# Swaps in a minibinder against dynein axonemal light chain 1

The target is dynein axonemal light chain 1 from Pancrustacea, possibly a single domain of it.

Target sequence: MARSTSIKEALKRWQEEHDGRDPVEAADIQLQFRWPPIEKMDGTLGTLVNCQKLSLSSNMIEKIAGLNGMKNLRILALGRNYIKSLSGIEVVGETLEELWISYNLIDKLKGVESLR

Starting minibinder: MPFRPIGELELATGLRIRLYASPRDLLLRVTRIDEPGRILVPIRQRRSPRIVERLKEEIIEIGRENPNARVRIR

Here is the predicted structure of the unmutated complex.
């Protein structure tokens, strides 16, 4: 029995909820409040090359990861998770305009320098 | 409850990081100096003395690693 929802499973459910739409073509992907919660960001996110807005808020994520390949990402919402460090945002620093990460455990800011 | 400034970092690249604290919460904002109304990273969290001290240390360290940075701790 799964203790968490993987990114792959979350996107499969997203596709089912959106009339079979391919998530790779989507500009806005909302994956907040998944049940079971998402615990890990992984490289499957990098396939979302057209995504401009991604929400993973209200899950149980501990580390920012998997964003390499998201060449159009402008808004990333990670509120209400268990993240301690901004490390991992560097790969999207050139395109990222807003990072919403309140109600986490942030005590390390490495990566913040990449933001434009 | 009012937030009071407790730390600031400005990078030569134009990035500004400000830390504020109230009795209950920590607020951190990342902006560009030339666009102060646009908050790139708004962070609000529960105040923990450990987290507050680690963030102060973090902005000092980032300031040391970046030429012409300006750091203020209160």
């Amino acid at each position: 029995m799964a203790r968490s929802t993987s990114i792959k499973e979350a996107l499969k459910r997203w596709q089912e909820e959106h009339d079979g739409r391919d998530p790779v073509e989507a500009a806005d992907i909302q994956l907040q409040f998944r049940w079971p919660p998402i615990e890990k960001m992984d490289g499957t996110l990098g396939t979302l090359v057209n995504c401009q807005k991604l929400s993973l808020s209200s899950n149980m994520i501990e580390k920012i990861a998997g964003l390499n390949g998201m060449k159009n990402l402008r808004i990333l919402a990670l509120g209400r998770n268990y993240i301690k460090s901004l490390s991992g945002i560097e790969v999207v620093g050139e395109t990222l305009e807003e990072l919403w990460i309140s109600y986490n455990l942030i005590d390390k800011l490495k990566g913040v320098e990449s933001l434009r | 409850m009012p937030f009071r400034p407790i730390g600031e970092l400005e990078l030569a690249t134009g990035l500004r990081i400000r830390l504020y604290a109230s009795p209950r919460d920590l607020l951190l904002r990342v902006t560009r100096i030339d666009e102060p109304g646009r908050i790139l990273v708004p962070i609000r969290q529960r105040r923990s003395p450990r987290i507050v001290e680690r963030l102060k240390e973090e902005i000092i360290e980032i300031g040391r690693e970046n030429p012409n940075a300006r750091v203020r701790i209160r």

All structures and binding effects described here come from prediction, not measurement.

## Mutant 1: R38I/R54H

The binder's R38, in a loop, only grazes the target's E97 and R116, while R54, on helix 1, forms a salt bridge with target D107 and lies near K108. The binder with R38I/R54H is predicted to fall far short of the starting sequence, which remains our working design. No reliable complex emerges. Mostly neutral histidine would give up the salt bridge, a plausible cost, though R38I may share the blame.

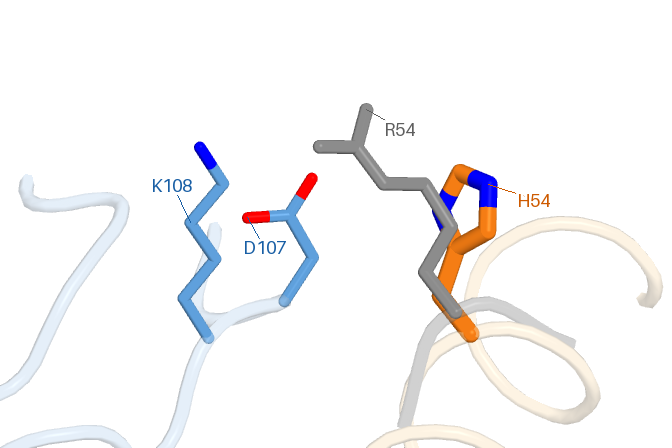
R54H beside target D107 and K108, with the old side chain gray, the new one orange and target residues blue. Each close-up shows one of several predicted models, with close polar atoms joined by dashes; the text counts only contacts that most of the models share.

## Mutant 2: R32Y

The binder's R32, on strand 3, rests against the target's R116. Judged against the working design, R32Y confers weaker predicted binding. Tyrosine still touches R116, so the contacts don't explain the loss.

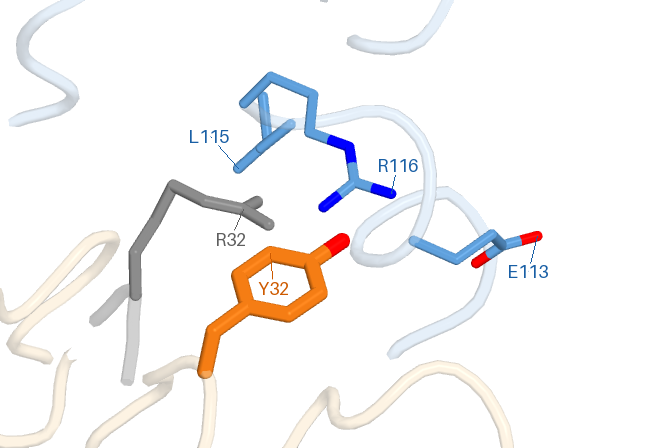
R32Y with target E113, L115 and R116.

## Mutant 3: R44E/Q45D

On binder strand 4, R44 makes main-chain hydrogen bonds to the target's S102 and Y103. Q45 lies along target N104, L105 and I106 and hydrogen-bonds to the I106 backbone. Introduced together, R44E/Q45D are a major setback for predicted binding, leaving no dependable pose. Aspartate is probably too short to stand in for glutamine, and adjacent acids may be unwelcome near the target's D107.

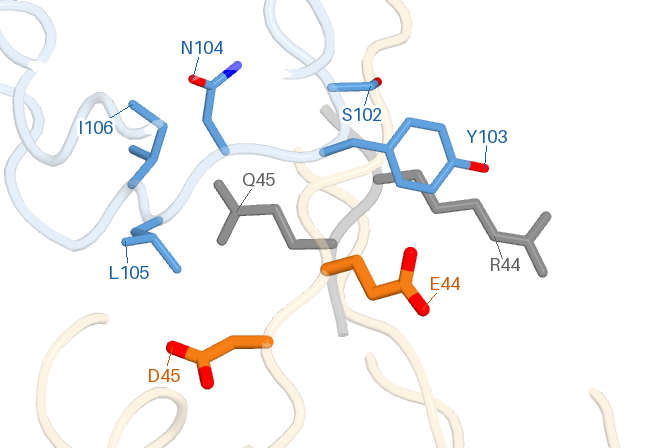
R44E/Q45D laid onto the earlier design's pose, with target S102, Y103, N104, L105 and I106.

## Mutant 4: I17A/R54I

The binder's I17, on strand 2, packs against target L109 and V112, and R54 pairs with target D107. The binder with I17A/R54I badly underperforms the working design in the prediction, and cannot be placed with confidence. Alanine removes hydrophobic bulk and isoleucine removes a charge, so either could be responsible.

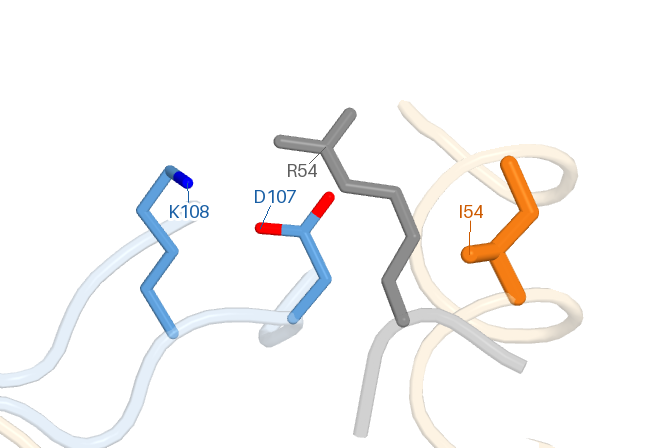
R54I laid onto the earlier design's pose, with target D107 and K108.

## Mutant 5: Q45E/L55M

The binder's Q45 covers target N104 through I106, and L55, on helix 1, touches target D107 and L109. Against the working design, Q45E/L55M confers diminished computed binding. E45 shifts toward target Y103 and N104, bonding to the N104 backbone instead of I106, while M55 meets I106 and L109. Glutamate lacks glutamine's amide donor, which may explain the shift, but the methionine could also contribute to the loss.

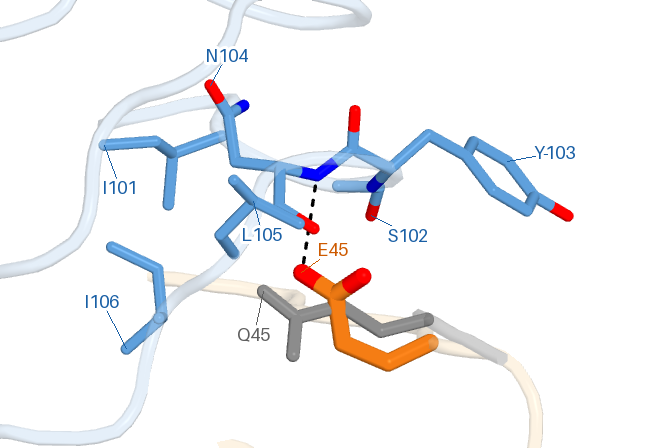
Q45E with target I101, S102, Y103, N104, L105 and I106.

## Mutant 6: L55V

Here the binder's L55, lying against target D107 and L109, changes alone. L55V is a setback for predicted binding. Valine keeps D107 but no longer reaches L109, and binder I51 loses target L105. The shorter side chain probably leaves this hydrophobic spot underfilled.

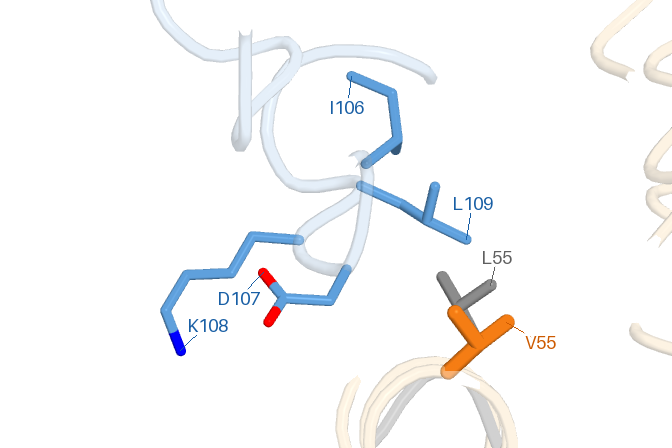
L55V with target I106, D107, K108 and L109.

## Mutant 7: L40I

The binder's L40, on strand 4, pairs backbone to backbone with the target's L99. The binder with L40I is predicted to outbind the working design, and replaces it. Isoleucine keeps the pairing and adds packing against target L115. That contact, along with the liking of β-branched residues for strands, likely accounts for the gain.

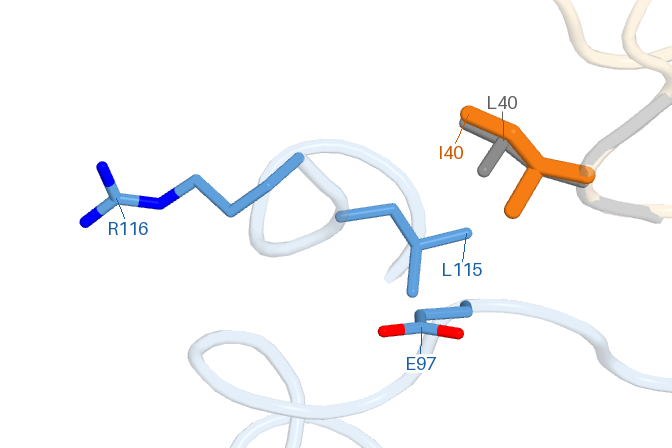
L40I with target E97, L115 and R116.

## Mutant 8: E10D/I43G

The binder's E10, on strand 1, has no lasting contact with the target, whereas I43, on strand 4, packs against target I101 and I106. Compared with the working design, E10D/I43G confers improved predicted binding, and both swaps carry forward. D10 stays clear, and G43 only brushes target I101 and S102, but binder L55 now reaches I106 and binder L15 reaches E113. Removing bulk may let the surfaces settle differently, although neither swap is tested alone.

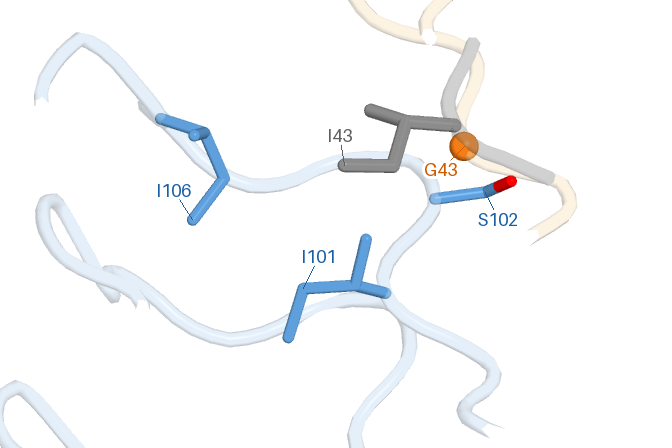
I43G with target I101, S102 and I106.

## Mutant 9: I39L/N66H

Both are binder loop positions: I39 skims the target's E97 and E98, and N66 makes no regular contact. I39L/N66H is about neutral for predicted binding and is not kept. L39 remains peripheral, and H66 touches target E113 to no evident benefit.

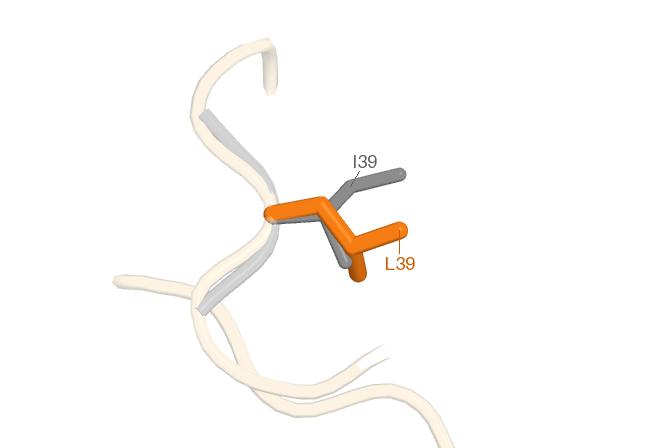
I39L, with no target residue close enough to draw.

## Mutant 10: E58R

The binder's E58, on helix 1, lies against target K108 and hydrogen-bonds to the backbone of L109. The binder with E58R is predicted to do far worse than the working design, with no convincing complex. A carboxylate can accept bonds from backbone NH groups and suits the target's flanking K108 and K110. Arginine cannot accept them and probably repels both lysines.

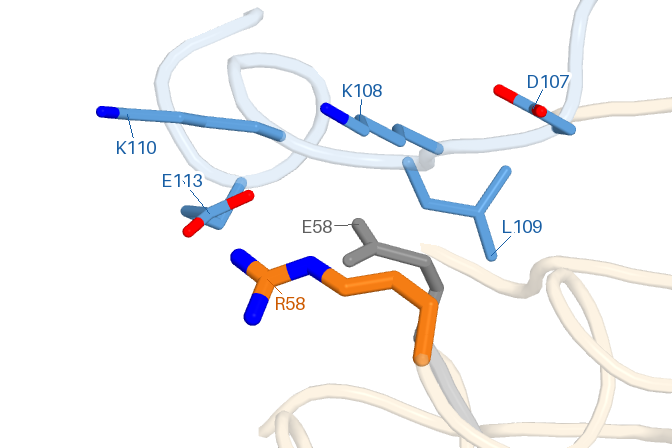
E58R with target D107, K108, L109, K110 and E113.

## Mutant 11: P42V/N68G

The binder's P42, on strand 4, packs against target W100 and has a backbone hydrogen bond to S102. N68 is a binder loop residue with no stable target contact. Relative to the working design, P42V/N68G improves modelled binding, and this mutant takes over. V42 keeps W100 and pairs backbone to backbone with target L99 and I101, while G68 stays off the interface. Valine supplies the backbone NH that proline lacks, so better strand pairing is the likely reason, though N68G could contribute.

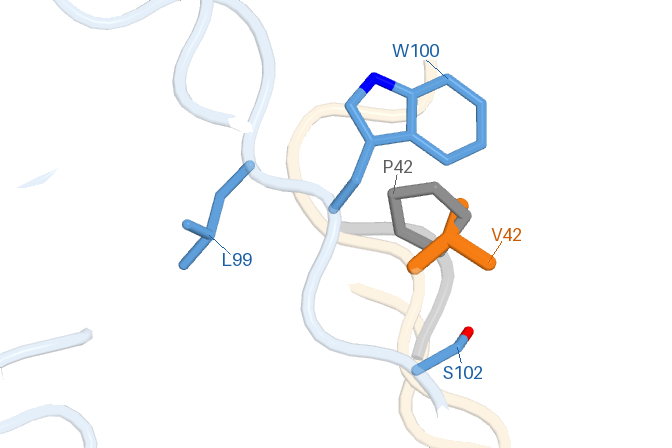
P42V with target L99, W100 and S102.

## Mutant 12: L55F

The binder's L55 now touches target I106, D107 and L109. In this setting, L55F lowers predicted binding. Phenylalanine keeps those partners, but other binder residues lose theirs: L28 leaves target L109, I40 leaves L115 and I51 leaves D107. The ring seems too bulky to fit without disturbing the surrounding packing.

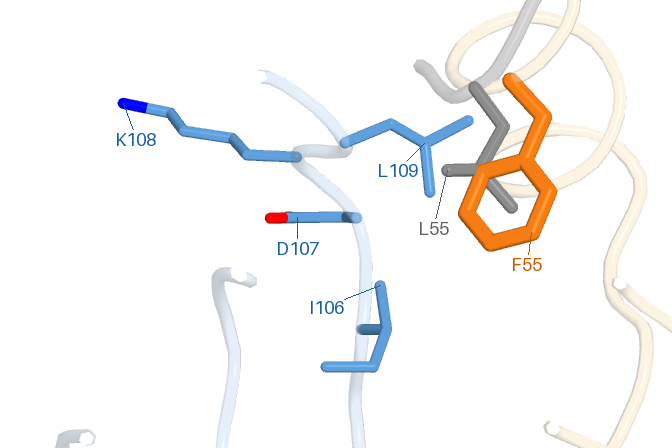
L55F with target I106, D107, K108 and L109.

## Mutant 13: R44L

The binder's R44 holds target S102 and Y103 through its main chain. The binder with R44L roughly matches the working design in predicted binding, so arginine stays. Leucine makes the same hydrogen bonds, suggesting that the positive charge is dispensable.

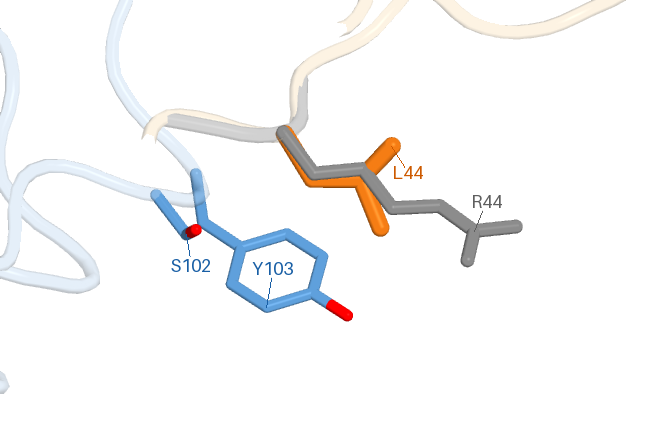
R44L with target S102 and Y103.

## Mutant 14: R44V/I59L

Alongside binder R44, bonded to target S102 and Y103, this mutant changes I59, a helix 1 residue that just reaches target L109. Judged against the working design, R44V/I59L confers no real change in predicted binding and is set aside. V44 preserves the bonds and adds packing on Y103, while L59 stays marginal. Again the backbone seems to do the work at 44.

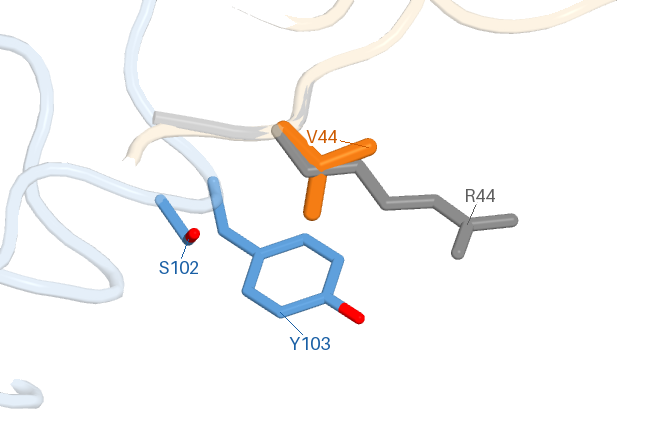
R44V with target S102 and Y103.

## Mutant 15: L55I

The binder's L55 sits against target I106, D107 and L109. L55I is an essentially neutral change for computed binding, and leucine stays. Isoleucine loses I106 but, unlike valine, holds L109. Taken with the other swaps here, this suggests the site prefers a branched aliphatic side chain of leucine's size.

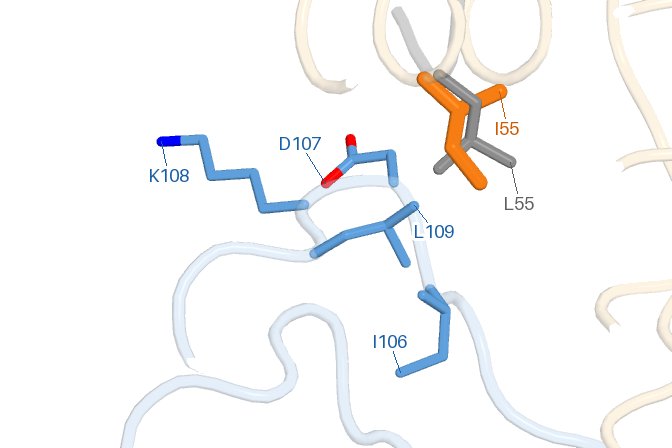
L55I with target I106, D107, K108 and L109.

## Mutant 16: R44V/N66H

This mutant swaps the binder's R44, bonded to target S102 and Y103, and its N66, which has no settled partner. The binder with R44V/N66H is predicted to be level with the working design, which stands. As before, V44 adds packing on target Y103 and H66 touches E113. These contacts are apparently too peripheral to matter, even together.

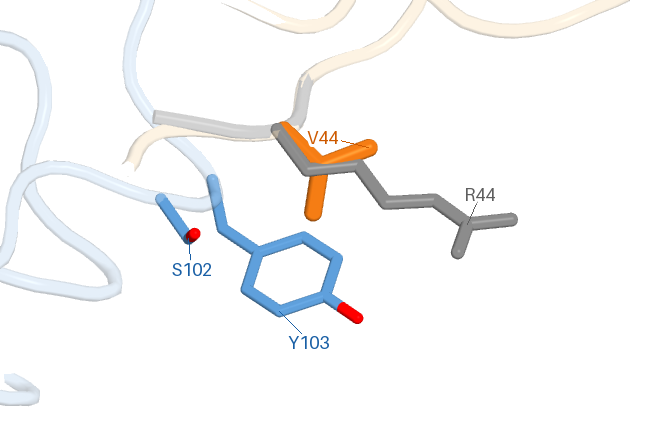
R44V with target S102 and Y103.

## Mutant 17: L15M/I62K

The binder's L15, on strand 2, packs against target E113 and L115, and I62, on helix 1, against target L109. Set against the working design, L15M/I62K confers sharply diminished predicted binding. M15 keeps only L115. K62 touches target L109 and V112 and forms a salt bridge with E113, but binder E58 and E65 lose their bonds to target K110, and E65 ends up near the like-charged E113. A charge amid hydrophobic packing may cost more than its salt bridge returns, though L15M is not separately tested.

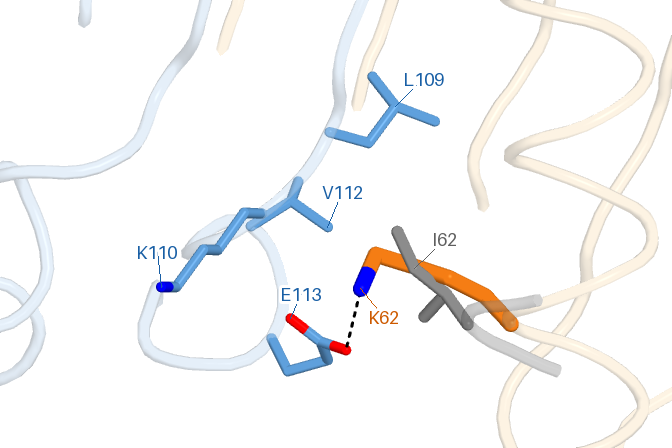
I62K with target L109, K110, V112 and E113.

## The best design

The best design is mutant 11, which carries E10D/L40I/P42V/I43G/N68G. It is predicted to bind far better than the starting sequence, with a confidently modelled interface.

Final sequence: MPFRPIGELDLATGLRIRLYASPRDLLLRVTRIDEPGRIIVVGRQRRSPRIVERLKEEIIEIGRENPGARVRIR

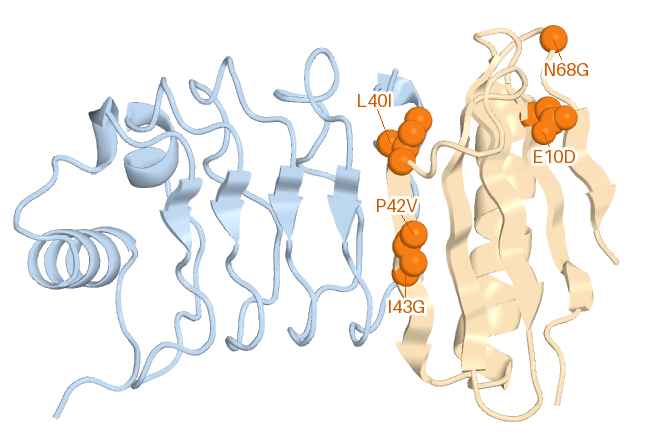
The final complex, with the target pale blue, the binder pale orange and side chains that differ from the start as orange spheres.

## What this target wants

The predictions favor a binder strand that pairs with the target from L99 to Y103. Isoleucine at binder position 40 also reaches target L115, and valine at 42 offers a backbone NH while packing on W100. Position 43 needs no large side chain, and 44 accepts arginine, leucine or valine. Glutamine is the best residue seen at 45, where both mutants bearing an acid are predicted to bind worse.

The models also favor aliphatic cover for the target's L109, V112 and L115, supplied by binder L15, I17, L28, V30, I40, L55 and I62. Position 55 wants leucine or isoleucine, with valine apparently too small and phenylalanine too large. Among the charges, the predictions favor keeping binder E58 against the target backbone between K108 and K110, E65 paired with target K110, and R32 beside target R116. Binder R54, by target D107, also looks worth keeping, although it changes only in double mutants and its salt bridge is absent from the final model.

The clearest thing to avoid is arginine at 58, with alanine at 17 and lysine at 62 suspect on the evidence of paired swaps. Extra contacts at the rim, such as those from V44 or H66, bring no predicted gain.